User: The target is a MORN repeat protein from Akkermansia.

Target sequence: MNENKIIITEDGKKINLSNLEHEFGSYELDGKTYYATGQMECTCRVFPGSYADKYEDGSYMEEWSAPGYDAEGNKVEIFMLFEQMTGEEIEGENLNWSQAPSRVEVR

Starting nanobody, numbered sequentially: QLQLVESGGGLVQAGGSMRLSCAASGSTNIFKMGWHRQAPGKQRELVAAISQLKTVVDDSVKGRFTISRDNTKNTVYLQMNSLKVEDTAVYYCARPDYETGEPDYWGQGTQVTVSS

A model of the two together, with the target as the first chain:
Amino acid sequence: MNENKIIITEDGKKINLSNLEHEFGSYELDGKTYYATGQMECTCRVFPGSYADKYEDGSYMEEWSAPGYDAEGNKVEIFMLFEQMTGEEIEGENLNWSQAPSRVEVR
Amino acid sequence: QLQLVESGGGLVQAGGSMRLSCAASGSTNIFKMGWHRQAPGKQRELVAAISQLKTVVDDSVKGRFTISRDNTKNTVYLQMNSLKVEDTAVYYCARPDYETGEPDYWGQGTQVTVSS
């Protein structure tokens, strides 16, 4: 559990990162922590699931994202990729949300 | 920056076993990894790959090679049993570009030599 951590965002808002983490979660990538401000939602972008085309098997990578902040109050978009199998898709509530984001973009 | 470092190669007698390791550093975002090999005079070929949902192993090594991962160490392993002279090659680990599916980060390679 993170300690209460109150910061000022780049646009002057006062936010409590611990409250964000409690409500929407936090994510670590490359030693940095990011705090979502909304639910993760599917972007509807998909990418190849196969490795080097040799093992094409109906899999694909499905992208999800949420807006958020870094620990310094900069606005970000947090992206996650989930492996899926055509015809056997895993519903959002059953996805592995404990994995690291695929990338984080500063907004 | 992502670095992939192979280890565990060397000389082994036919019928023996060997485990290769591929340690990834510089990024915690590793979804997929593959082991490739290149025998003298041949093209590099994929022998095994692992993702979050599955593993795949080339038919030529099925039943003999097993790929696994330890996410706490960000490391992928290739367990090679019942080794044959034909398995002699430089073994490379690789990570794919997640948008194209093609390997774009490669380790330096580790030599595996199987003597008869």

All structures and binding effects here are computed by a model rather than measured. What happens with Q52Y, D58S and A94S together?

Expert: Predicted binding is about unchanged, so the starting design remains the baseline. Y52 gives up the glutamine's hydrogen bonds to target E83 and Q99, and S58 loses a salt bridge to target K54. S94 adds a hydrogen bond to target Y51, while binder H36 loses its own. The contacts don't explain why these losses cost so little.

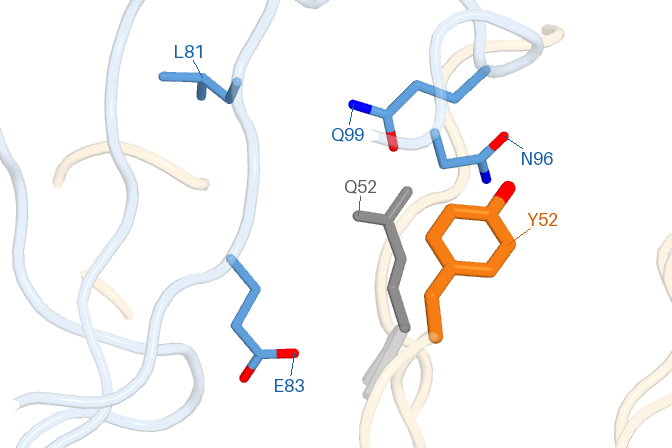
Q52Y near target L81, E83 and Q99, with the old side chain gray, the new one orange and target residues blue. These views use one predicted model apiece and draw its polar contacts as dashes; a bond that most other predictions lack is treated as absent in the text.

User: What does S27Y do?

Expert: It is expected to neither help nor hurt, and the baseline stays. In CDR1, the serine only grazes target D30, whereas tyrosine rests against target D30 and G31. Losses elsewhere, including binder Q52's hydrogen bond to target Q99, may offset that packing.

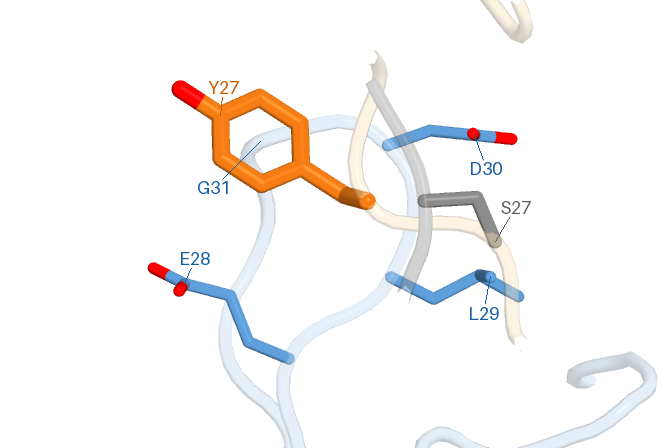
S27Y beside target D30 and G31, with the old binder overlaid on the new pose.

User: How about G34E, V56G and D58N?

Expert: These edits are predicted to weaken binding and are dropped. The design has no reliable pose, so only the old contacts offer clues. Glutamate may crowd the space between binder G34 and target Y51, glycine removes the side chain lying against target Y55, and asparagine cannot keep the salt bridge to target K54.

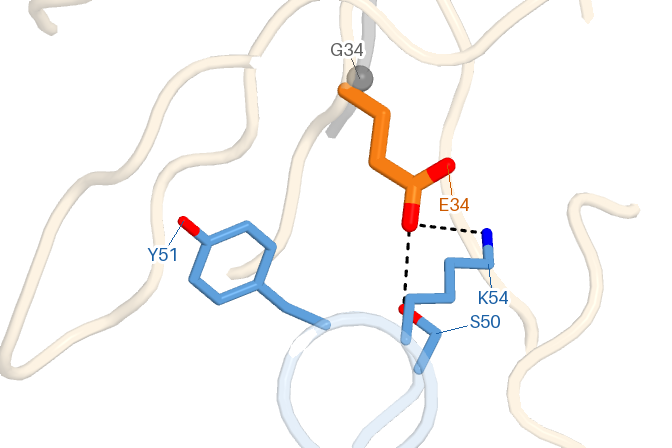
G34E with target S50, Y51 and K54.

User: And S27R?

Expert: The predicted effect is neutral, leaving the baseline as it is. Arginine replaces a faint contact with target D30 by a salt bridge to target E28. Such a pair may gain little when water already solvates both charges well.

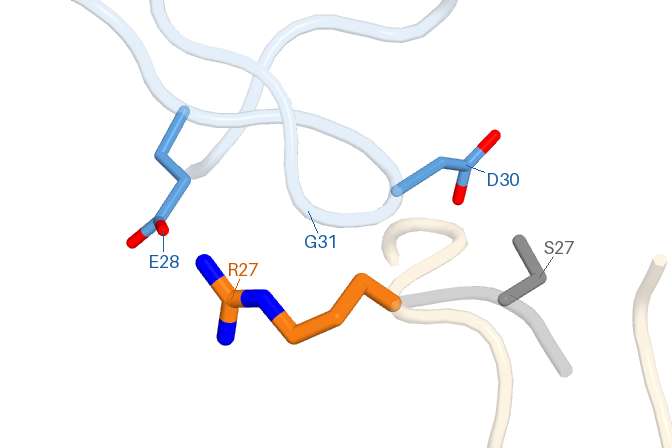
S27R near target E28, D30 and G31.

User: What comes of K32G?

Expert: K32G is predicted to strengthen binding and enters the baseline. This CDR1 lysine lies against target G49 and M61 and hydrogen-bonds to the G49 backbone, while glycine makes no lasting contact. Elsewhere, though, binder L53 now reaches target Q84 and I90, and binder P96 meets target S50. Removing the long side chain may let the neighboring loops settle closer.

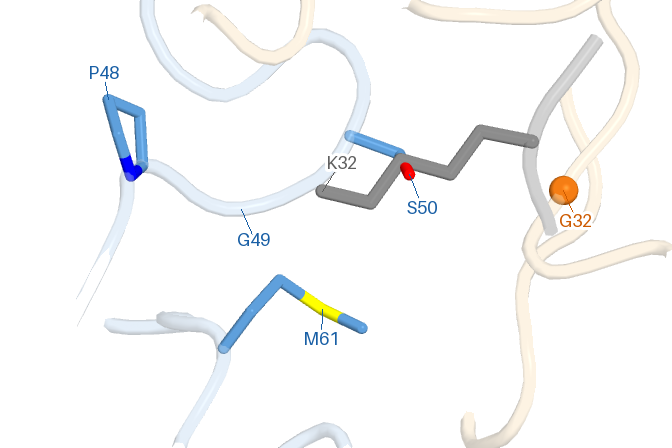
K32G among target P48, G49, S50 and M61.

User: What about S27P with V56H?

Expert: This design is expected to be a stronger binder and becomes the baseline. P27 leans on target L29, where serine only brushed D30. In CDR2, H56 keeps the valine's contact with target Y55 and extends to target K54. Binder I30 also gains packing against target A100 and S102. Proline may steady CDR1 and the histidine ring may cover more surface, but their contributions can't be separated.

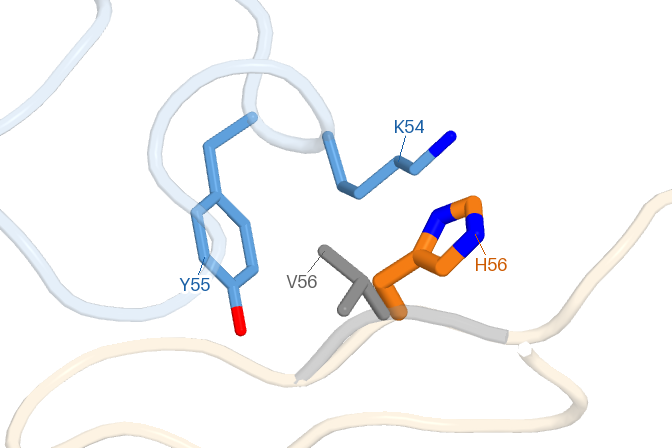
V56H beside target K54 and Y55.

User: How does Q52K fare?

Expert: It is predicted to weaken binding sharply and is not kept. In the baseline, Q52 of CDR2 hydrogen-bonds to the backbone of target L81 and E83 and sits against F82 and E83, all in a strand. The lysine design can't be placed with confidence. An amide both donates and accepts hydrogen bonds, which probably suits this backbone better than lysine, a donor only.

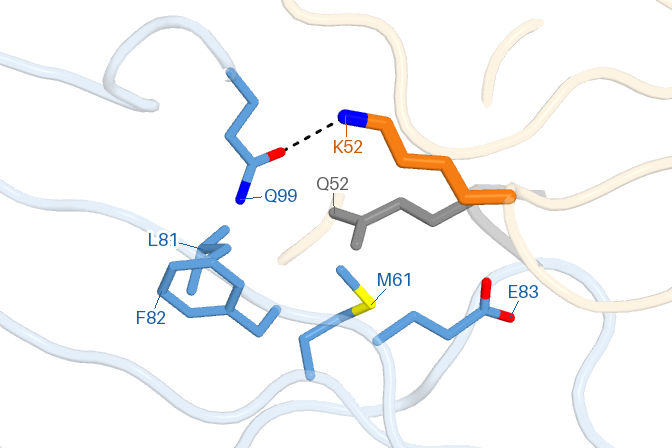
Q52K with target L81, F82, E83 and Q99.

User: What does N29F do?

Expert: Binding is expected to stay about the same, so the baseline keeps N29. This CDR1 asparagine hardly reaches target Q99, and the phenylalanine finds no steady partner, apparently leaving its ring unused in this loop arrangement.

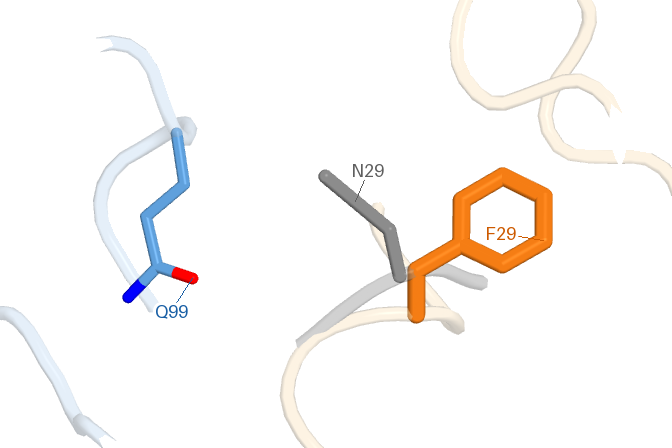
N29F near target Q99.

User: And I30T, Q52H and T100L together?

Expert: The predicted effect is strongly negative, and the baseline stands. H52 touches target I90 but loses the side-chain bonds to the strand's backbone, while binder S51 and L53 lose their hydrogen bonds to target E83. T30 trades packing on target A100 and S102 for a hydrogen bond to Q99. Binder position 100 only skims target P48 with either residue. A disturbed CDR2 is a plausible cause, though it isn't isolated.

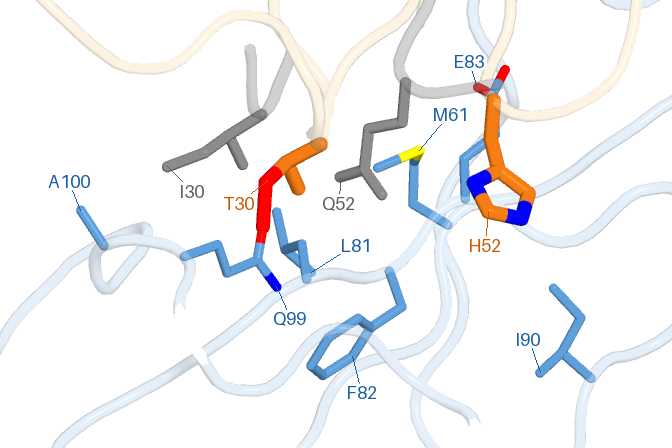
Q52H and I30T with target L81, E83, I90, Q99 and A100.

User: What happens with Q52N and P96I?

Expert: This is expected to be a much weaker binder, so neither edit is kept. No dependable pose emerges. Asparagine shortens the amide's reach toward the target strand, and isoleucine replaces a CDR3 proline nestled against target S50 and Y51. Either could contribute.

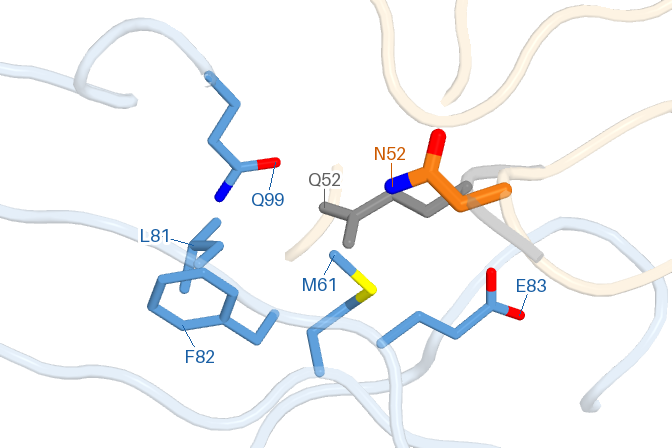
Q52N near target L81, F82 and E83.

User: How about P27T?

Expert: P27T is expected to hurt, so proline stays in the baseline. Threonine loses the contact with target L29 and scarcely meets D30. Binder I30 also comes off target A100 and S102, and binder Q52 loses its bond to target L81, suggesting that proline helps position this version of CDR1.

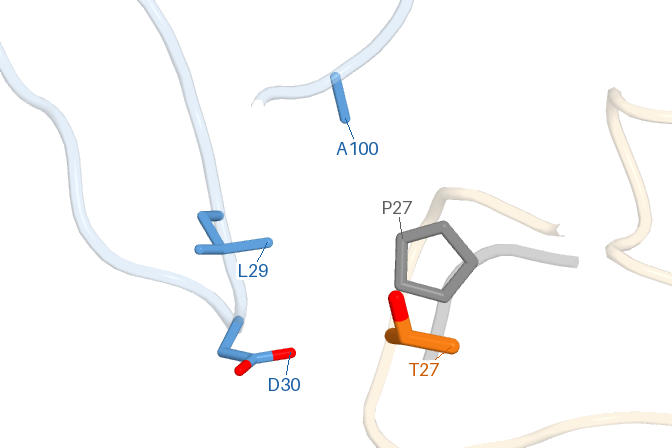
P27T with target L29, D30 and A100.

User: What do L53Y and Y98F do?

Expert: Together they are predicted to weaken binding and are set aside. Y53 keeps the leucine's contacts with target E83 and I90 but loses M85. In CDR3, F98 still lies against target F47 and L81, but without a hydroxyl it loses the hydrogen bond to target R103. Either loss could matter.

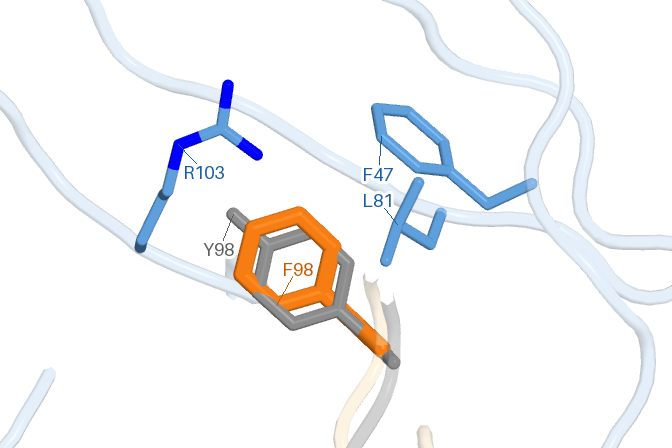
Y98F beside target F47, L81 and R103.

User: And Q52N alone?

Expert: It is expected to hurt greatly, and the baseline keeps Q52. Asparagine makes only a glancing contact with target E83, with none of the glutamine's hydrogen bonds to the strand. The amide is the same but the side chain is one methylene shorter, so reach appears to matter. This edit could also account for the predicted loss when it accompanies P96I.

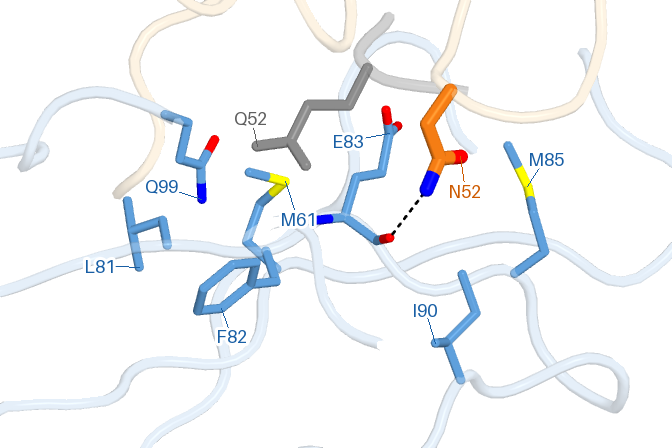
Q52N among target L81, F82, E83, M85 and I90.

User: What is the effect of S51E?

Expert: The predicted effect is negative, so serine is retained. This small CDR2 residue touches target Y55 and hydrogen-bonds to target E83. Glutamate finds a bond to the backbone of target Y51, but brings a negative charge close to target D57 and E83. Repulsion probably outweighs the new bond, and binder L53 also loses contact with target M85 and I90.

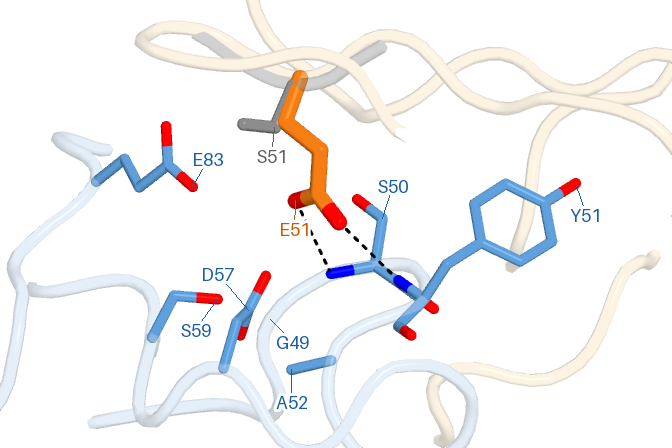
S51E with target Y51, D57 and E83.

User: How do P27A and L53I fare?

Expert: They are predicted to weaken binding severely, and the baseline is unchanged. A27 loses the proline's contact with target L29. I53 still meets target M85 and I90 but loses its packing and backbone hydrogen bond with E83, and binder S51 loses its bond to that residue too. Isoleucine branches next to the backbone and may distort CDR2, though the lost proline could share the blame.

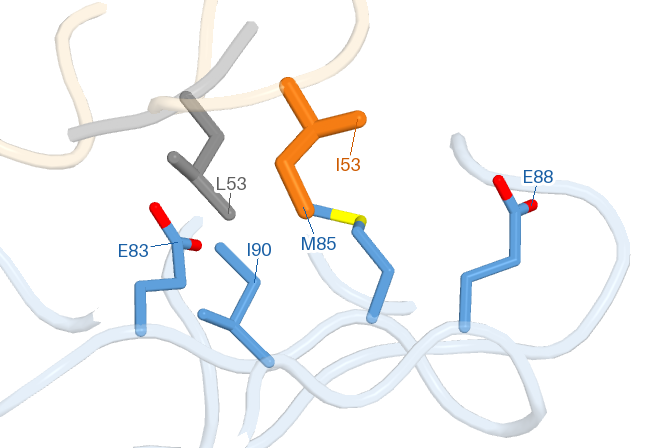
L53I near target E83, M85, E88 and I90.

User: What about E99W?

Expert: E99W is expected to help and joins the baseline. Both residues rest on target F47 from CDR3, but tryptophan offers a broad aromatic face that probably suits this partner better than a carboxylate does. Next door, binder Y98 leaves target F47 and gains packing and a hydrogen bond with target S102, which may also contribute.

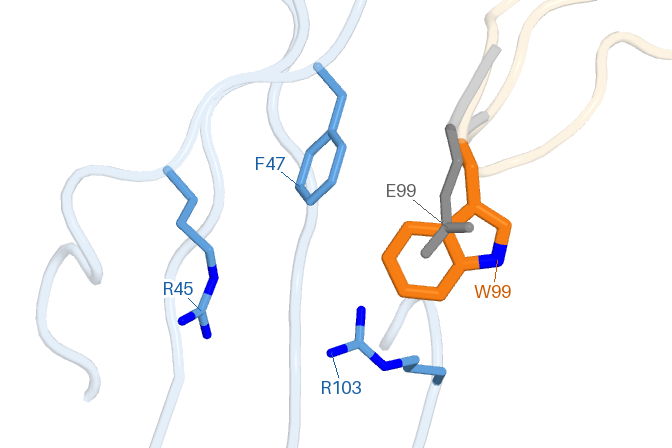
E99W beside target R45, F47 and R103.

User: What happens with Q52N and H56V?

Expert: The design is expected to be a far weaker binder and is not carried forward. N52 holds on to target E83 through its own backbone, but the side-chain bonds to target L81, E83 and Q99 disappear. V56 contacts target Y55, where the histidine contacts target K54. The result agrees with Q52N alone, although H56V may add to it.

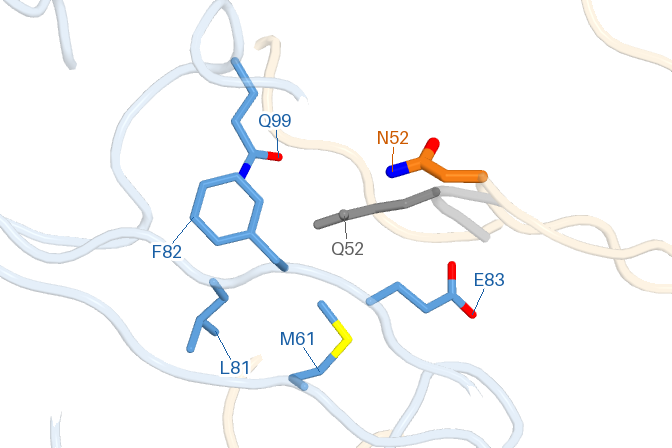
Q52N with target L81, F82, E83 and Q99.

User: And P27S, N29F and I30F?

Expert: This combination is predicted to strengthen binding and becomes the baseline. F29 now settles against target L81, P101 and S102, where asparagine only grazed Q99. F30 gives up the isoleucine's packing on target A100 and S102, and binder position 27 has little contact before or after. Binder T28 gains hydrogen bonds to target D30, while binder F31 leaves target L81 and S102.

CDR1 seems to rearrange. That could explain why F29, neutral alone in an earlier baseline, now finds a hydrophobic surface, and why proline is dispensable here. No single edit can take the credit.

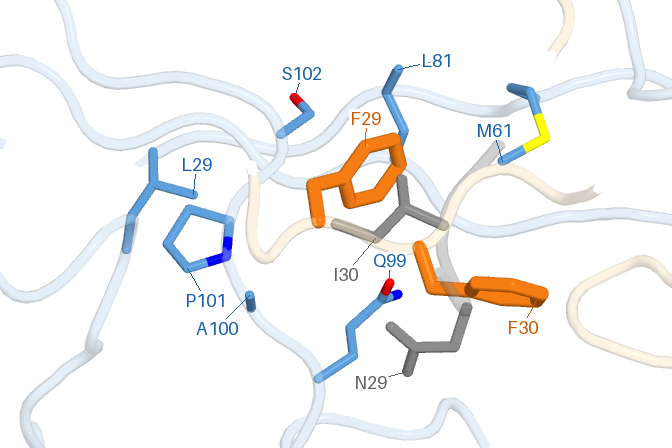
N29F and I30F near target L81, Q99, P101 and S102, with the old binder overlaid on the new pose.

User: What do F31L and L53H do?

Expert: Their predicted effect is strongly negative, so both are rejected. L31 keeps target M61 and gains L81 but loses G49 and S50, while binder F29, Q52 and Y98 each lose a contact with target L81. H53 retains target M85 and bonds to the backbone of E83, but gives up the leucine's own backbone bond and its packing on E83 and I90. Both the reshuffling around target L81 and the more polar histidine may be costly.

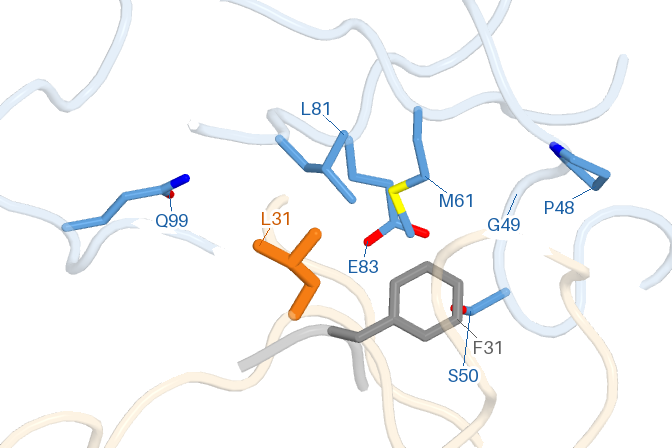
F31L among target G49, S50, M61 and L81.

User: Which design ranks highest, and what does this target want from a binder?

Expert: The best design carries N29F, I30F, K32G, V56H and E99W, with position 27 back at serine. It is expected to be a much stronger binder than the start, and its interface is predicted with confidence.

Final sequence: QLQLVESGGGLVQAGGSMRLSCAASGSTFFFGMGWHRQAPGKQRELVAAISQLKTHVDDSVKGRFTISRDNTKNTVYLQMNSLKVEDTAVYYCARPDYWTGEPDYWGQGTQVTVSS

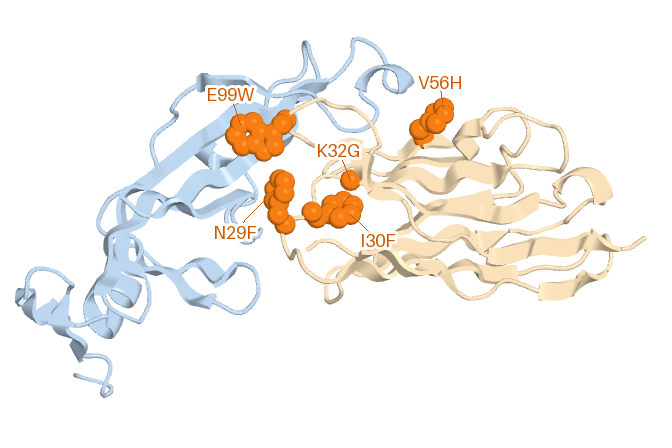
The whole final complex, with the target pale blue, the binder pale orange and side chains that differ from the start as orange spheres.

Above all, the predictions favor a CDR2 fitted to the target strand from L81 to M85. That means a small hydrogen-bonding serine at binder position 51, glutamine at 52 to reach the target backbone, and leucine at 53 against target E83, M85 and I90. Once Q52 bonds to that backbone, every design replacing it is predicted to bind far more weakly. Only Q52Y, made with other edits in the starting design, is tolerated.

Around this core, the predictions favor rings: binder W99 on target F47, Y98 on target L81 and S102, H56 on target K54 and Y55, and F31 on target G49, S50 and M61. Binder H36, L46, A49 and P96 surround target Y51, though none is tested alone. In CDR1, glycine is preferred to lysine at 32, and F29 finds its place when accompanied by S27 and F30.

They argue against a negative charge near target D57 and E83, a shorter amide or a lysine at binder position 52, and, less certainly because those edits come in pairs, replacing binder L53. Extra contacts from a large side chain at binder position 27 bring no predicted gain.